# Reshaping a minibinder against HypA

A loop methionine, set between two cysteines, stands at the centre of this site on HypA, a hydrogenase maturation nickel metallochaperone from Burkholderiaceae.

Target sequence: MTMFFTCRNQSCGAQWEQSDVVIKNEGQGLLFRCPMCGARNYVERFEADDGTIVYEQIEGRPFI

Starting 84-residue minibinder: GDEDVEIPDEEELEEVLREVPKALAKMLRRYIRNGGRGADEFRNFLRRMIRYYRRLLRRFKSPRLRRKIRRAIRILRRALRMVQ

Computed backbone of the complex, before any changes:
Amino acid sequence: MTMFFTCRNQSCGAQWEQSDVVIKNEGQGLLFRCPMCGARNYVERFEADDGTIVYEQIEGRPFI
Amino acid sequence: GDEDVEIPDEEELEEVLREVPKALAKMLRRYIRNGGRGADEFRNFLRRMIRYYRRLLRRFKSPRLRRKIRRAIRILRRALRMVQ
């Protein structure tokens, strides 16, 4: 279960449940801003085999 | 990568600074609910966050924004004392 995100800002590293953050589309992809430091944290939306929508954090990958 | 982490601009920073007290309170409640496990890690996190905001303080000139950053640093220091 991937219910925790970890802020990619190395000065931060705060962990959040999905309900703790606001995921929104900002032109270059889905992301949330860390509530403690404001850093952008990109996520990807998946539809699981059972139809459940899951958000997973993209680690270290640049957007095209 | 690590270079993808960007310092917020002034507008973004003002939004974050409004939310820091609530966000920190949530982290403190989680720490307490978990019986105080990971106190060293949490103290290190708070020290890193203080250092982060001190760095932002050096980057921004607006007196109003700097006051809000200093307030965030005070709140973080108060939390650090609570964990020690």

The binder's first two helices surround that methionine, target M36, and reach the neighbouring target loop at S11 and C12. All structures and binding changes here are computed, not measured. Each round mutates the current lead, the best design so far.

## Round 1

The combination of L24I, R30Y, M49Q and L76I is predicted to strongly disfavor binding. Binder Q49 loses methionine's packing against target C12 and C37, while binder Y30 trades a salt bridge to target D20 for packing and hydrogen bonds. Both isoleucines touch target M36. No single mutation can be blamed, and the starting design remains the current lead.

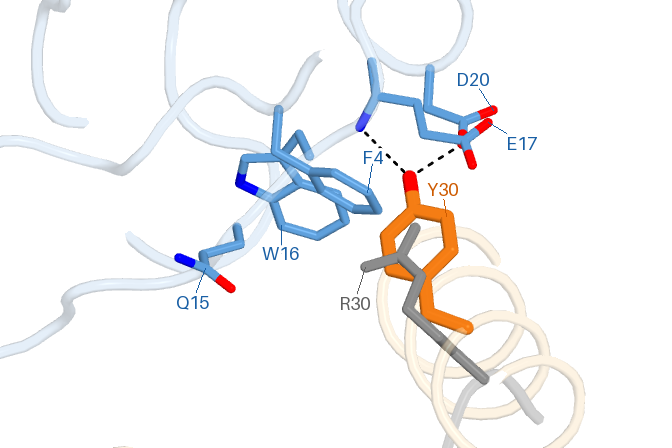
R30Y, with the old side chain gray, the new one orange, and target F4, Q15, W16, E17 and D20 blue. Dashes in these pictures mark polar contacts in a single prediction; the description keeps to bonds found in a majority of the models.

## Round 2

With V16I and R48K in place, the binder is predicted to underperform the current lead. Binder I16 still meets target C37 and G38, but nearby binder V20 loses target M36. At binder position 48, the hydrogen bond moves from the backbone of target C12 to that of Q10. Even conservative swaps can disturb their neighbours.

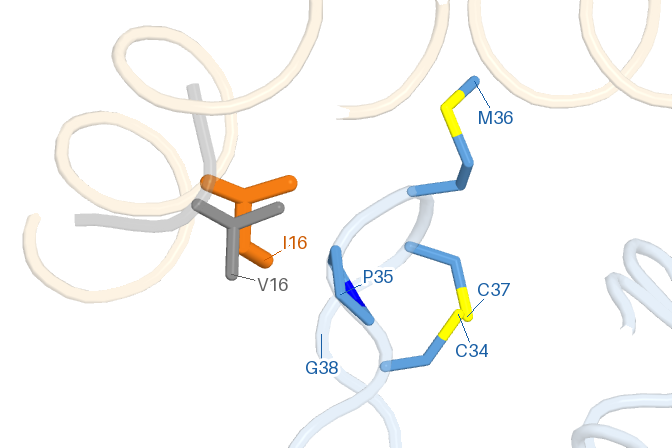
V16I beside target C34 through G38.

## Round 3

The V16T, M27L variant is predicted to bind better. Threonine, close to valine in shape but more polar, keeps the contact with target C37 and G38. Leucine gives up target A14 but stays against W16 and M36, where a less flexible hydrophobic chain may help. The contacts do not clearly explain the gain. Both mutations carry forward.

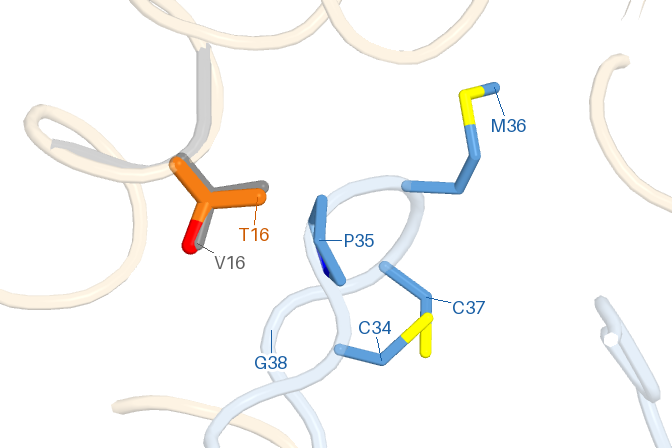
V16T beside target C34 through G38.

## Round 4

For E6Q, P8T, A23Q and L27I, computed binding deteriorates relative to the current lead. Binder positions 6 and 8 let go of target N9 and G38. Binder I27 keeps leucine's partners, but binder positions 23 and 45 lose target M36. Thinner cover around that methionine may contribute.

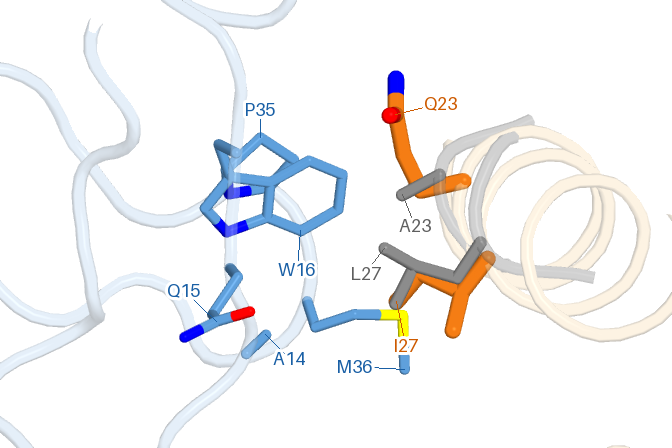
L27I and A23Q near target W16, P35 and M36.

## Round 5

Together, E6Q, E12K, R48Y and R55E amount to a predicted setback. Binder K12 pairs with target E26, but forfeits the salt bridges to target R33 and R40 and brings positive charge near target K24 and R33. Binder Y48 rests against target S11 and C12 without arginine's hydrogen bond to the backbone. Binder Q6 and E55 make little or no contact.

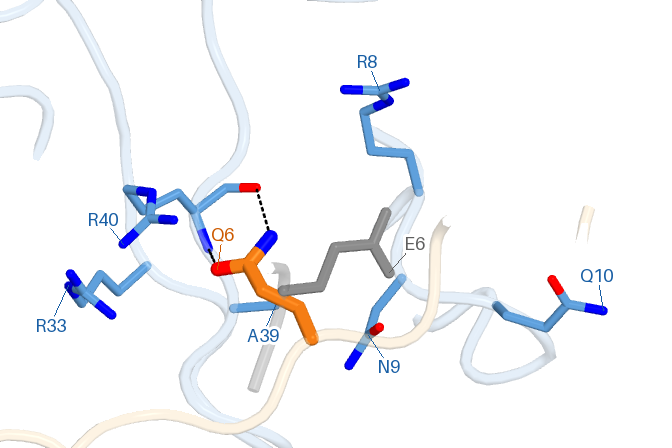
E6Q near target N9, R33, A39 and R40.

## Round 6

Introducing M49Y and Y52N is predicted to weigh heavily against binding. Both binder positions lose target C37: Y49 retains target C12 and M36, while the small, polar N52 only hydrogen-bonds to the backbone of target S11. Binder E12 also loses its salt bridges. Uncovering target C37 is a plausible cause.

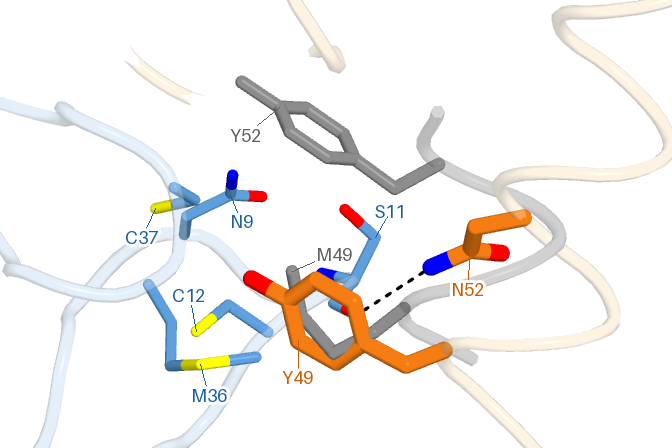
M49Y and Y52N near target S11, C12, M36 and C37.

## Round 7

With E12V and T16V, the binder is expected to match the current lead, which stays unchanged. Binder V12 touches target R33 but cannot form salt bridges. Binder E6 takes over the pairing with target R33 and R40, perhaps compensating. Binder V16 keeps target C37 but not G38.

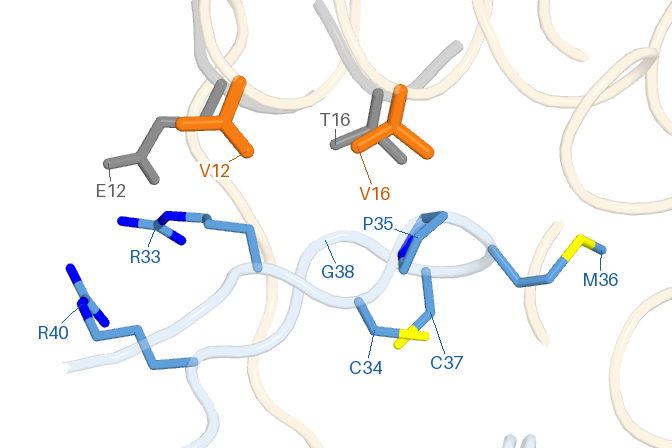
T16V and E12V near target R33, C37, G38 and R40.

## Round 8

The E6L, E19L, L27M, R48L variant is predicted to bind far worse. Binder L6 and M27 keep their predecessors' partners, and L19 makes no lasting contact. The clearest loss is at binder L48, which only grazes target S11 and C12 and has no side-chain donor for a hydrogen bond.

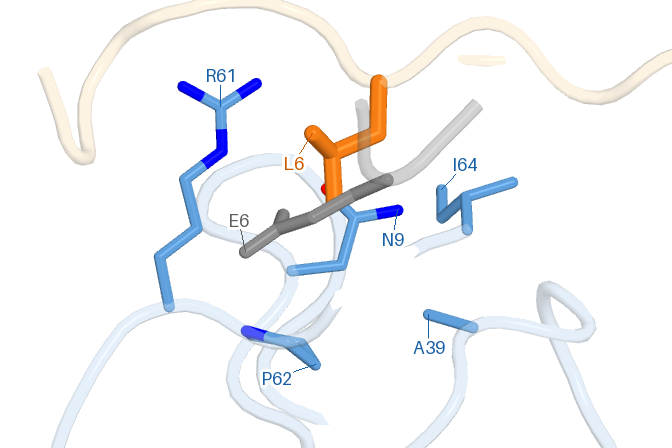
E6L near target N9, A39, R61, P62 and I64, with the old binder overlaid on the new pose.

## Round 9

After E6Q, T16F, R30H and Y52D, modelled binding deteriorates sharply. Binder F16 spreads across target P35 through G38, and binder Q6 and H30 find new hydrogen bonds. However, binder D52 abandons target C37, and binder E12 loses its salt bridges. As in round 6, removing the ring at binder position 52 is a suspect.

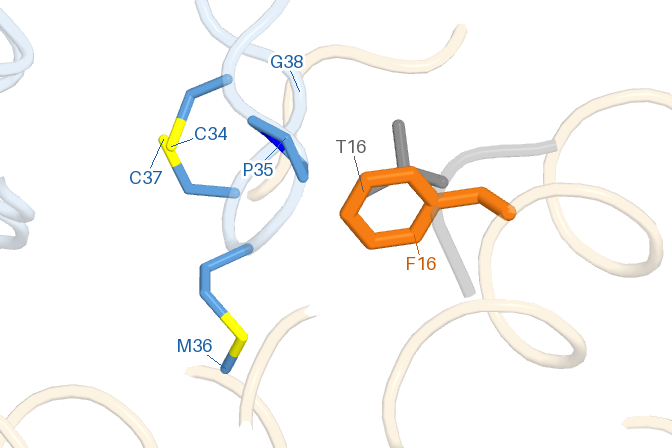
T16F beside target C34 through G38.

## Round 10

The prediction for V5I with E6Q is a neutral change, and neither is kept. Binder I5 picks up target N9 as Q6 releases it, so the contact simply passes between neighbours in the binder's loop.

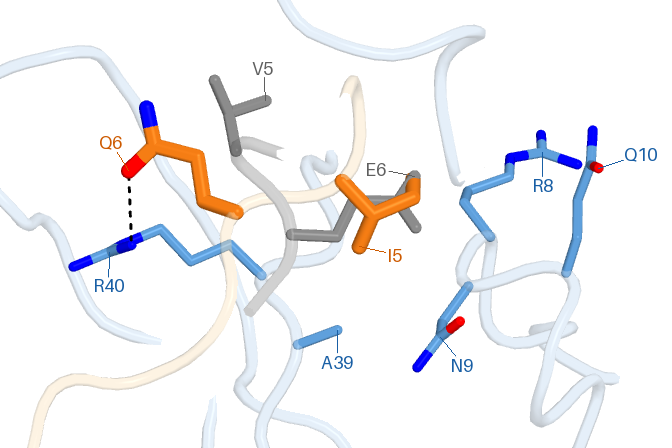
E6Q and V5I near target R8, N9, Q10, A39 and R40.

## Round 11

The set E6D, E12K, R48K and M49A has a neutral predicted influence on binding and is not adopted. Binder D6 only brushes the target, K12 again pairs with target E26, and binder K48 bonds to the backbone of target Q10. Binder A49 gives up target C12, M36 and C37, and the contacts do not explain why this is tolerated. Since E6Q and E12K have now appeared in neutral variants, suspicion for round 5 shifts toward R48Y or R55E.

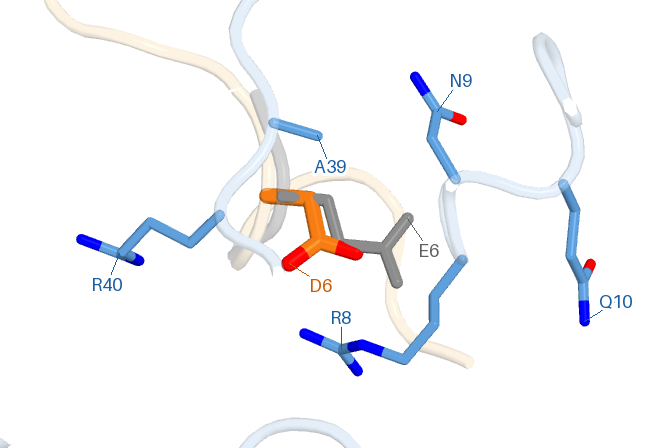
E6D near target R8, N9, Q10, A39 and R40.

## Round 12

Carrying E12D, L27N, R30L and Y53L, the binder is predicted to fall far short of the current lead. Its placement is too uncertain to read new contacts. In the current lead, binder L27 covers target W16 and M36, while binder R30 and Y53 bond to the backbones of target Q15 and M36. Polar asparagine and nonpolar leucine seem ill suited to those respective jobs.

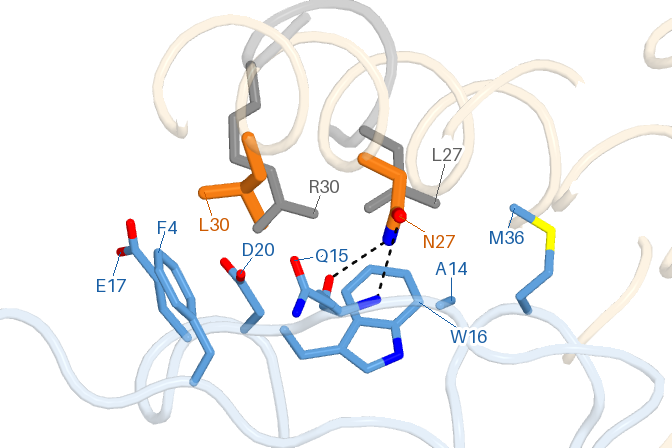
R30L and L27N with target F4, Q15, W16 and M36.

## Round 13

The E12I, R30A variant is predicted to bind about as well, so the current lead stands. Binder I12 lies against target R33, while binder E6 pairs with target R40. Alanine at binder position 30 drops target F4 and Q15, suggesting that these contacts are dispensable.

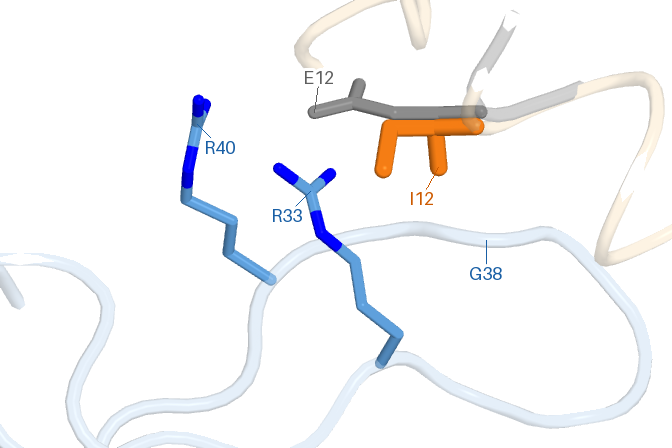
E12I beside target R33, G38 and R40.

## Round 14

For E6S, L24V, L27M and L76A, predicted binding declines steeply, and no reliable arrangement of the complex emerges. In the current lead, binder L24 and L27 press against target M36, with binder L76 at the fringe. Shrinking positions 24 and 76 may hollow out this pocket or loosen the helical bundle.

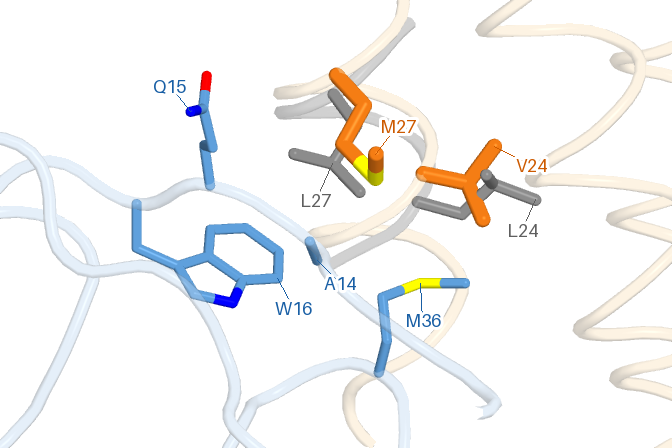
L27M and L24V with target A14, Q15, W16 and M36.

## Round 15

Taken together, D4G, E12V, E19V and Y52F are a predicted improvement. Binder G4 forms a backbone-to-backbone hydrogen bond with target Q10, perhaps allowed by glycine's flexibility. Binder V12 meets target R33 and G38, binder V19 settles on target P35, and binder E6 pairs with target R33 and R40. Binder F52 loses tyrosine's hydrogen bond yet still covers target S11 and C37, suggesting that the ring matters more than the hydroxyl. The credit cannot be divided, and all four mutations carry forward.

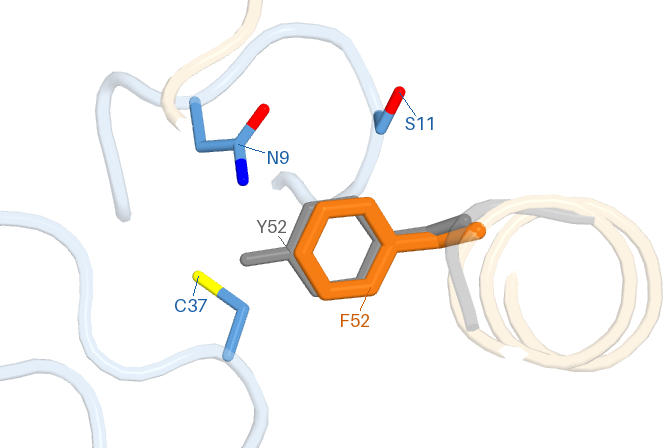
Y52F beside target N9, S11 and C37.

## Round 16

Adding E6D, L24V, M49F and L76F is predicted to greatly disfavor binding. Binder V24, F49 and F76 all touch target M36, but the shorter binder D6 loses the salt bridges to target R33 and R40. Binder G4 releases target Q10, and binder V5 and F52 leave target S11. The new rings may crowd the pocket, though the loop changes could matter as much.

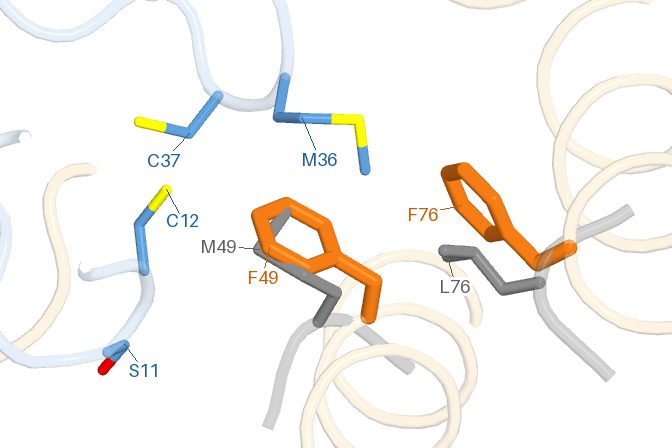
M49F and L76F near target S11, C12, M36 and C37.

## What the target wants

The best design by prediction comes from round 15 and carries D4G, E12V, T16 from V16T, E19V, M27L and Y52F.

Final sequence: GDEGVEIPDEEVLEETLRVVPKALAKLLRRYIRNGGRGADEFRNFLRRMIRFYRRLLRRFKSPRLRRKIRRAIRILRRALRMVQ

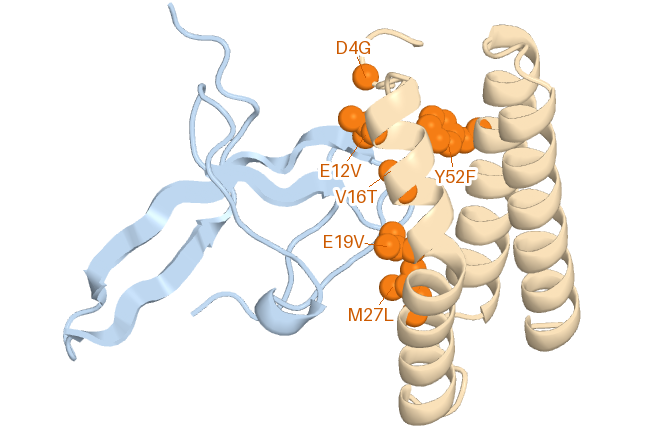
The final complex, with the target pale blue, the binder pale orange and the side chains changed from the start as orange spheres.

The predictions favor a hydrophobic pocket for target M36, lined by binder V20, A23, L24, L27, F45 and M49. Beside it, they favor an aromatic ring at binder position 52 over target S11 and C37, and compact side chains at binder positions 12, 16 and 19. Hydrogen-bond donors at binder positions 48 and 53 hold the target backbone. In the binder's loop, G4 meets target Q10, while binder E6 supplies negative charge for target R33 and R40.

The predictions disfavor variants with a small polar residue at binder position 52, leucine or tyrosine at 48, rings at 49, larger residues at 16, or replacements for L24 and L76. Alanine at 30 or 49 can be tolerated. Because every mutation comes with others, each of these preferences remains an inference.